A phenylalanine on a loop stood out in this site, beside helices that carried tyrosines and many positively charged side chains. The site belonged to a putative response regulator from Gammaproteobacteria, and the binder was a nanobody of 123 residues.

Target sequence: MRHINILVAEDQEDKSNAIVSVLRDKYPDVHFEYSVSYSGTAKKIKSQQFDIIILDMSMPNFDPKPGGKPSLKALAGKDIMTKMQYRKVSVPVIVVTQFDIFGRHSDAVSIDKLSVDLKKDFPEIFRGCVYYNTQSKSWEQELLKVTSEIING

Starting nanobody: QVQLQESGGGLVQAGGSLRLSCTTSGLTVSDYAVSWFRQAPGEEREFVGAIDADDDDTDYADSVKGRFTISRDNAKNTFYLQMNSLKTEDTAVYYCAAGEGYFLYSEESADYWGQGTQVTVSS

Predicted starting complex, target first:
Amino acid sequence: MRHINILVAEDQEDKSNAIVSVLRDKYPDVHFEYSVSYSGTAKKIKSQQFDIIILDMSMPNFDPKPGGKPSLKALAGKDIMTKMQYRKVSVPVIVVTQFDIFGRHSDAVSIDKLSVDLKKDFPEIFRGCVYYNTQSKSWEQELLKVTSEIING
Amino acid sequence: QVQLQESGGGLVQAGGSLRLSCTTSGLTVSDYAVSWFRQAPGEEREFVGAIDADDDDTDYADSVKGRFTISRDNAKNTFYLQMNSLKTEDTAVYYCAAGEGYFLYSEESADYWGQGTQVTVSS
């Protein structure tokens, strides 16, 4: 059986591990690749094939460097999808984030608006938006729902 | 202070060529993506093309693809827009814009803007 390959583009290790744990419990044969910056994500999408991309909206521009100044950009996830659209890369994207497009904490209402905007802007690649929240398990169920729709559809 | 300055605009006949320059100061050019936008009278500003900070990858709007080329000269802190096979519909004010590390496909992502340079393509 061909393995499903998922890219997890997320700079927060605890969040990345939580996402992987949820998906591996239901899909034990999934292979994961990781990226922690806009630049690292763009390079992996260029060089490898993925079945699903799990994408945070906010990431550093570049991978961490010794002595470097970190730079968090709120639009990194949107810019990844814009680049994919211009390059005709149609890999399904699930956004899993706790920040809005300006790098602020979101609530469920803000996430619903973001989801509408992303579906309008990226109809061929955006599949859903999941609000990551450690206080509740609702994000786990929503992530599994969107993932199953991609895998089974 | 980051500053962008466009130059090289002017009047050119349809089918001709023109090269625009975007000279930068106050930024490390290898850390910035640069995009060109244009605005015709009475129209919204539209994306023309972009060059990635990281690997010099470029993307272009469909209307200019194959005719326009973006390049960079790090030694001169300058980005170029080479415009070939110009059409009257290319007449516009051309702007360069910069943002850290991203392709700048939309105006909202830009951190810095130039003042613009006029390109007029006569038939």

Every structure and outcome described here came from computational prediction, and none was measured in a laboratory. Residues are numbered sequentially along each chain, without an antibody numbering scheme. Each design was built on, and compared with, the best one so far, called the parent.

## Design 1: G101D

The first replacement put an aspartate at G101 in the nanobody's CDR3. The starting design had no dependable binding pose, so the glycine had no known partners. The variant scored below it and was discarded. Its pose was just as uncertain, leaving no contacts to explain the result.

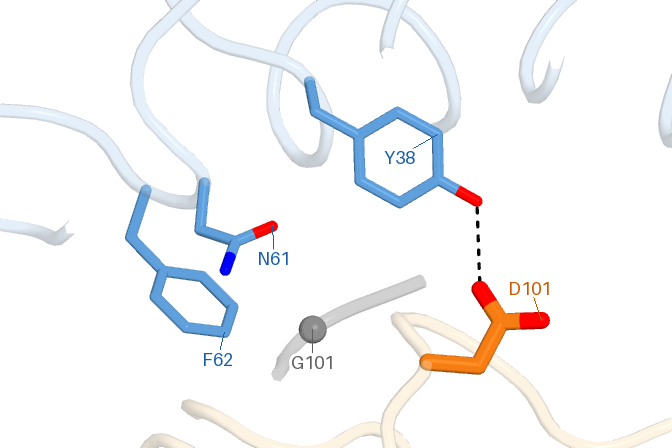
G101D near target Y38, N61 and F62, with the old side chain in gray, the new one in orange and target residues in blue. These views use one predicted model apiece and draw its polar contacts as dashes; the discussion ignores those that don't recur across predictions.

## Design 2: S106K

S106, also in CDR3 and likewise without assignable contacts, became lysine. This was predicted to improve binding, and the design became the parent. The nanobody now adopted an interpretable pose, although K106 made no consistent contact with the target. Any benefit was probably indirect, perhaps through the conformation of the loop.

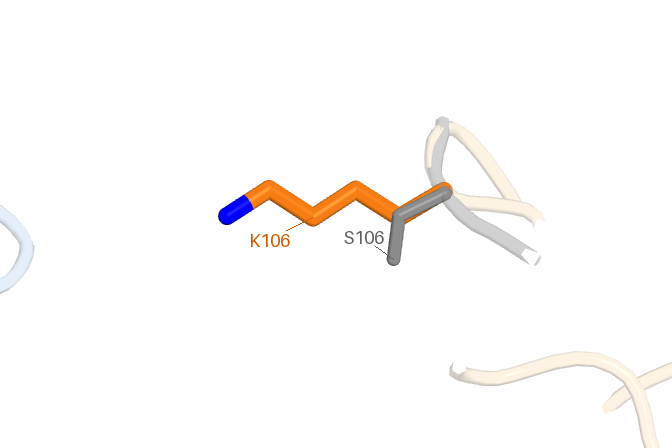
S106K, with the old binder laid onto the new pose and no target residue close enough to be drawn.

## Design 3: D59G

D59 in CDR2 lay against target Y86 and R87 and formed a salt bridge with the arginine. Replacing it with glycine was predicted to impair binding, so the aspartate stayed. The variant could no longer be placed reliably. Glycine offered neither charge nor a side chain for packing, and either loss could have loosened this part of the interface.

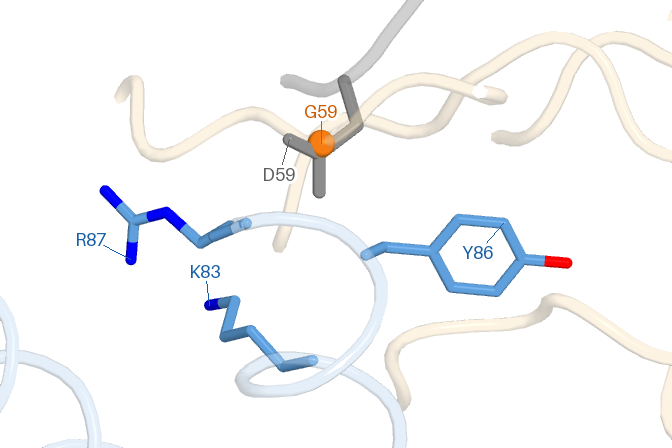
D59G beside target K83, Y86 and R87.

## Design 4: Y102L

Leucine took the place of Y102 in CDR3. The tyrosine had rested against target Y38, N61, K73 and D79, hydrogen bonding to the backbone of N61 and, through its own backbone, to D79. The design scored below the parent and was set aside. L102 retained only the packing against Y38. In this parent, a shorter, wholly nonpolar side chain apparently suited the largely polar surroundings less well.

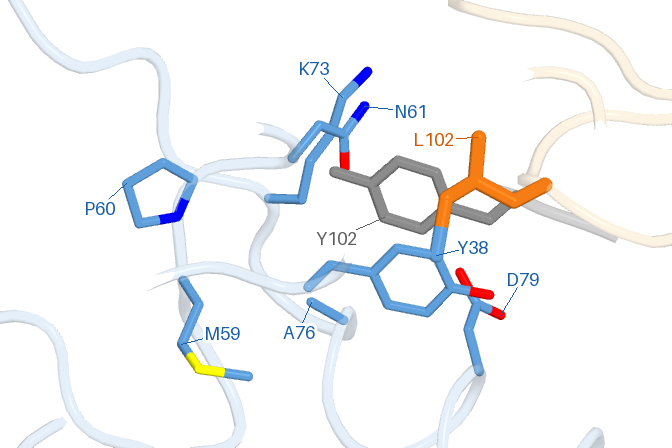
Y102L among target residues including Y38, N61, K73 and D79.

## Design 5: D54A

D54 in CDR2, which sat against target F62, was trimmed to alanine. The result scored above the parent and replaced it. A54 touched target Y38 as well as F62, and the nanobody's D52 gained packing against Y38, although the backbone of its A61 lost a hydrogen bond to target Y86. A carboxylate is costly to strip of water beside aromatic rings, so a small nonpolar group was plausibly the better fit.

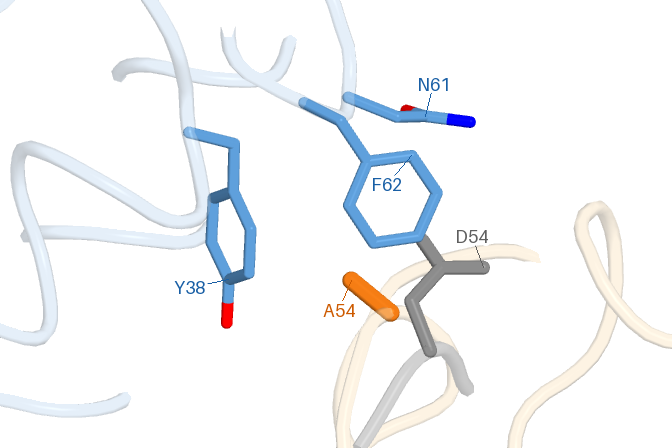
D54A next to target Y38, N61 and F62.

## Design 6: T58W

T58 in CDR2 only grazed target R87. With tryptophan there, the design scored far below the parent and was dropped. The large ring found no steady partner, and the neighboring D59 lost its packing against target R87. The added bulk may have disturbed that stretch of CDR2 while contributing nothing of its own.

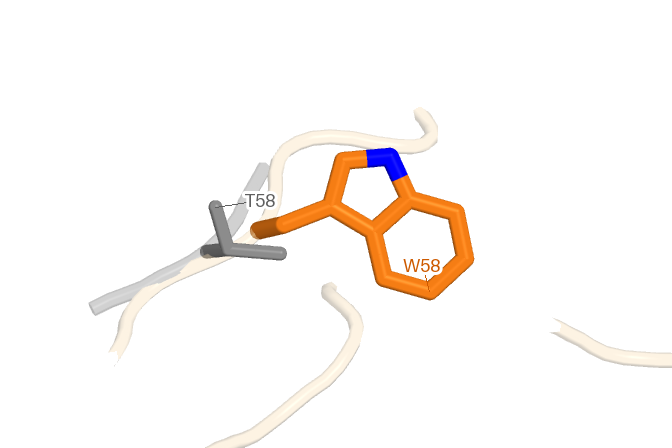
T58W, with no target residue near enough to be shown.

## Design 7: D57N

D57 in CDR2 formed salt bridges with target K46, K83 and R87. Its replacement by asparagine was predicted to impair binding severely, and the parent was retained. No trustworthy pose remained. Because asparagine is almost the same size as aspartate but neutral, the comparison pointed to negative charge as the property this basic cluster required.

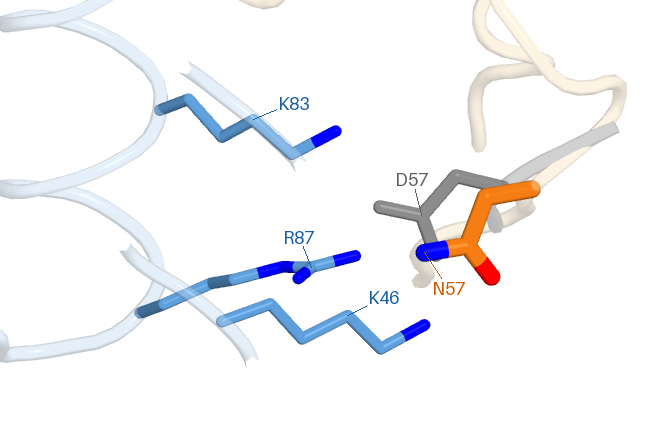
D57N facing target K46, K83 and R87.

## Design 8: F103L

F103 in CDR3, which packed against target K83, became leucine. The prediction was for improved binding, and L103 was carried forward. It packed against the same lysine, so the contacts did not account for the gain. Leucine may simply have fitted more comfortably along the hydrocarbon part of the lysine side chain.

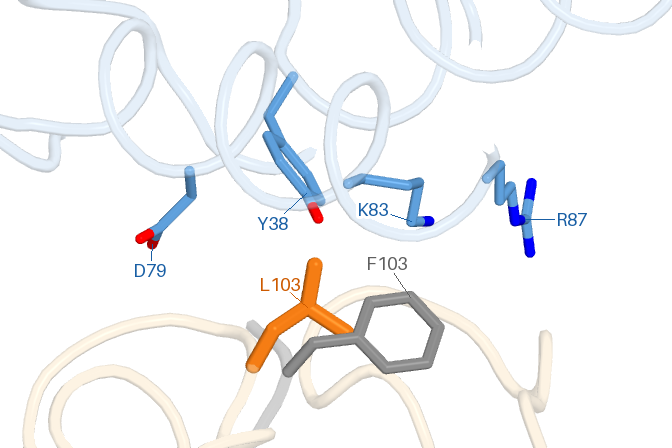
F103L with target Y38, D79, K83 and R87.

## Design 9: D52E/Y102F/L103F/L104I

This design combined one replacement in CDR2 with three in CDR3. D52 had packed against and hydrogen bonded to target Y38 while forming a salt bridge with K83. Y102 had touched target Y38, N61, K73, A76 and D79, with a backbone hydrogen bond to the last. L103 had lain against target K83, and L104 had no regular partner.

The combination scored below the parent, and none of it was kept. E52 and F103 preserved their predecessors' contacts, and I104 remained unengaged. F102, however, kept only the packing against K73 and D79, and the nanobody's A54 lost touch with target Y38. These losses and the reversal of the favorable F103L were all plausible causes, but they could not be separated.

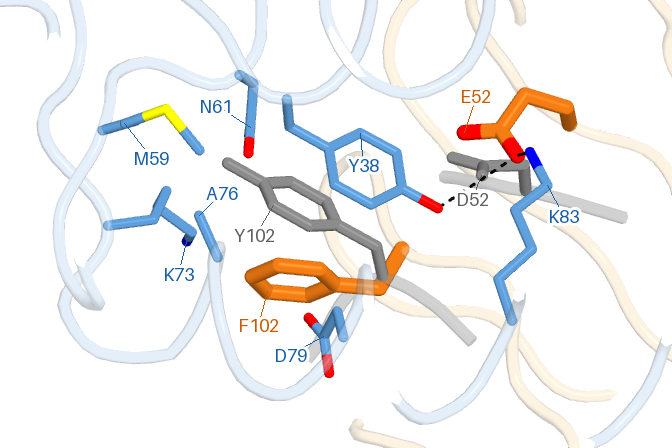
Y102F and D52E among target residues including Y38, N61, K73, D79 and K83.

## Design 10: D57G

D57, still paired with target K46, K83 and R87, was this time replaced by glycine. The design fell far below the parent and was rejected. As with asparagine, the pose became indeterminate. Two very different neutral residues had now given the same result, strengthening the inference that the carboxylate anchored CDR2.

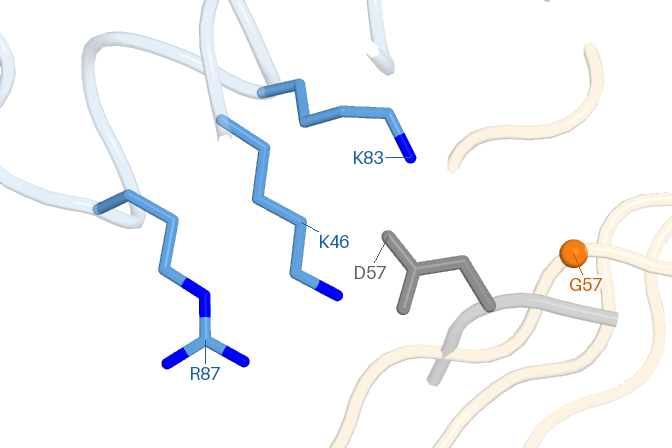
D57G opposite target K46, K83 and R87.

## Design 11: D55A/G101D/Y102Q/L104I

In CDR2, D55 had lightly touched target S39 and K43. In CDR3, G101 had brushed target K73 and D79, Y102 had its broad packing and backbone hydrogen bond to D79, and L104 made no lasting contact. Replacing all four was predicted to improve binding, and the set passed into the new parent.

The new residues themselves did little at the interface. A55 skimmed target Y38, S39, A42, K43 and K83; D101 brushed K73, L75 and D79; Q102 was marginally in contact with K78 and D79; and I104 had no steady partner. Elsewhere in the nanobody, D31 in CDR1 gained packing against target F62, D52 gained packing against K83, and the backbone of A54 hydrogen bonded to S39, while D57 lost its salt bridge to K46. The nanobody seemed to have settled differently, in a way that made the tyrosine dispensable. This comparison alone could credit no single replacement.

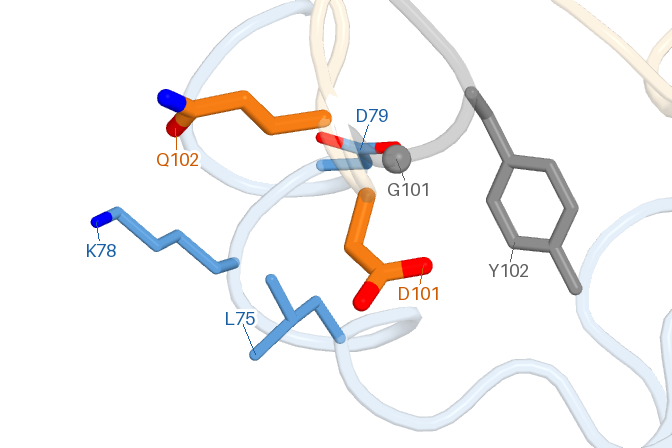
Y102Q and G101D near target L75, K78 and D79, with the old binder laid onto the new pose.

## Design 12: D101G

D101, in only light contact with target K73, L75 and D79, was returned to glycine. A large impairment of binding was predicted, so the aspartate remained. G101 still brushed K73 and D79, but the nanobody's D31 lost target F62, and D52 lost both its hydrogen bond to Y38 and its packing against K83. Salt bridges from D56 to target K43 and from D57 to K46 appeared, along with packing of Q102 against D79, without compensating.

This reversal isolated D101, which probably helped by shaping CDR3 and thereby the whole pose. Since the same aspartate had scored below glycine in the starting nanobody, its value evidently depended on the surrounding sequence.

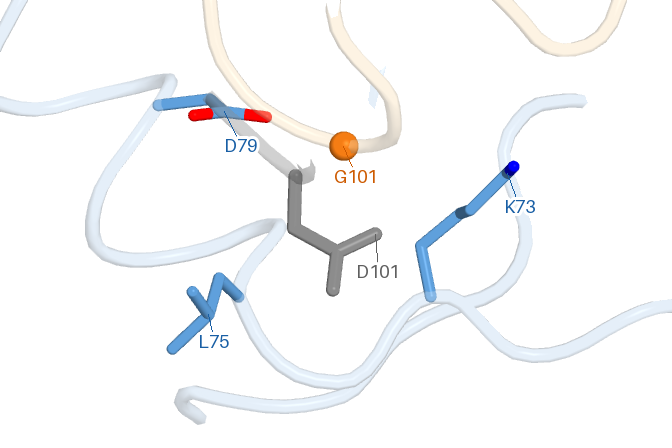
D101G beside target K73, L75 and D79.

## Design 13: D52K

D52 packed against target Y38 and K83, hydrogen bonding to the first and forming a salt bridge with the second. Lysine in its place scored far below the parent and was not adopted. The variant had no credible pose. Reversing the charge presumably turned attraction to K83 into repulsion, whereas glutamate had earlier preserved the salt bridge.

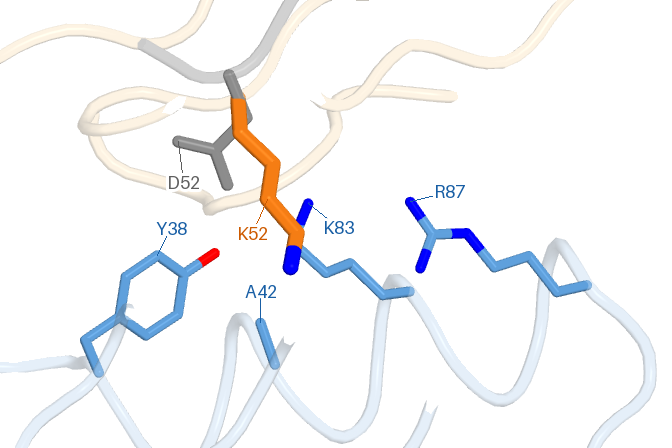
D52K near target Y38, A42, K83 and R87, with the variant laid onto the earlier design's pose.

## Design 14: A55L/D57Q/D101N/Y105D

In CDR2, A55 had lightly touched the target around S39 and K43, and D57 had paired with K83 and R87. In CDR3, D101 had grazed target K73, L75 and D79, while Y105 had packed against T82, K83 and Y86. Together the replacements were predicted to impair binding greatly, and the parent stood. The complex lost any well-defined arrangement. Neutralizing position 57 might have sufficed, judging by the earlier variants, but the effects of the other replacements could not be disentangled.

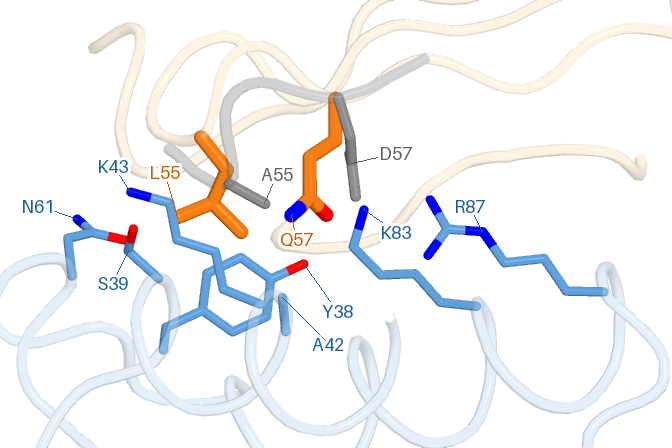
A55L and D57Q near target residues including Y38, S39, K43, K83 and R87, with the variant laid onto the earlier design's pose.

## Design 15: L103K

L103 in CDR3 packed against target D79 and K83, and its backbone hydrogen bonded to D79. The lysine variant scored below the parent and was left behind. K103 kept the hydrogen bond and packed against target Y38 and D79, but it no longer lay against K83 and brought its positive charge close to K73. The nanobody's D31 also lost contact with target F62. Repulsion between the lysines was a likely contributor.

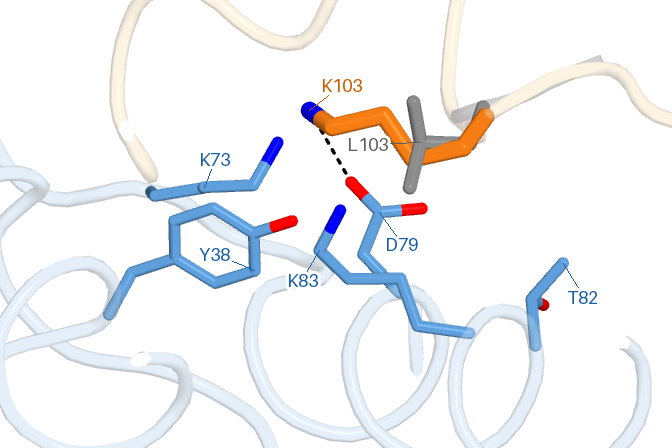
L103K among target Y38, K73, D79, T82 and K83.

## The resulting interface

The best overall was design 11, which carried D54A/D55A/G101D/Y102Q/F103L/L104I/S106K. It scored far above the starting nanobody, and its interface was predicted with confidence.

Final nanobody: QVQLQESGGGLVQAGGSLRLSCTTSGLTVSDYAVSWFRQAPGEEREFVGAIDAAADDTDYADSVKGRFTISRDNAKNTFYLQMNSLKTEDTAVYYCAAGEDQLIYKEESADYWGQGTQVTVSS

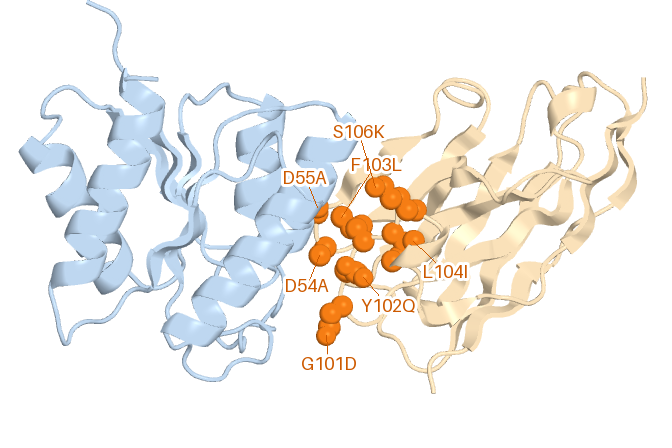
The whole final complex, with the target in pale blue, the binder in pale orange and the side chains that differ from the start as orange spheres.

The predictions favored a binder that met target K83 and R87 with acidic side chains, here D52, D57 and D59 in CDR2. Around target Y38 and F62 they favored a small nonpolar residue at position 54, with the nanobody's D31 also resting against F62. In CDR3, leucine at 103 was preferred to phenylalanine or lysine, and Y105 covered target T82, K83 and Y86, although it was never varied alone. The framework also engaged target Y86, through the ring of F47 and the backbone of Y60. K106 and, in the final sequence, D101 appeared to help indirectly.

The changes to avoid, by these predictions, were removing the negative charge at binder position 57 or 59, placing a positive charge at 52 or 103, adding a bulky ring at 58, and restoring glycine at 101 in the final design.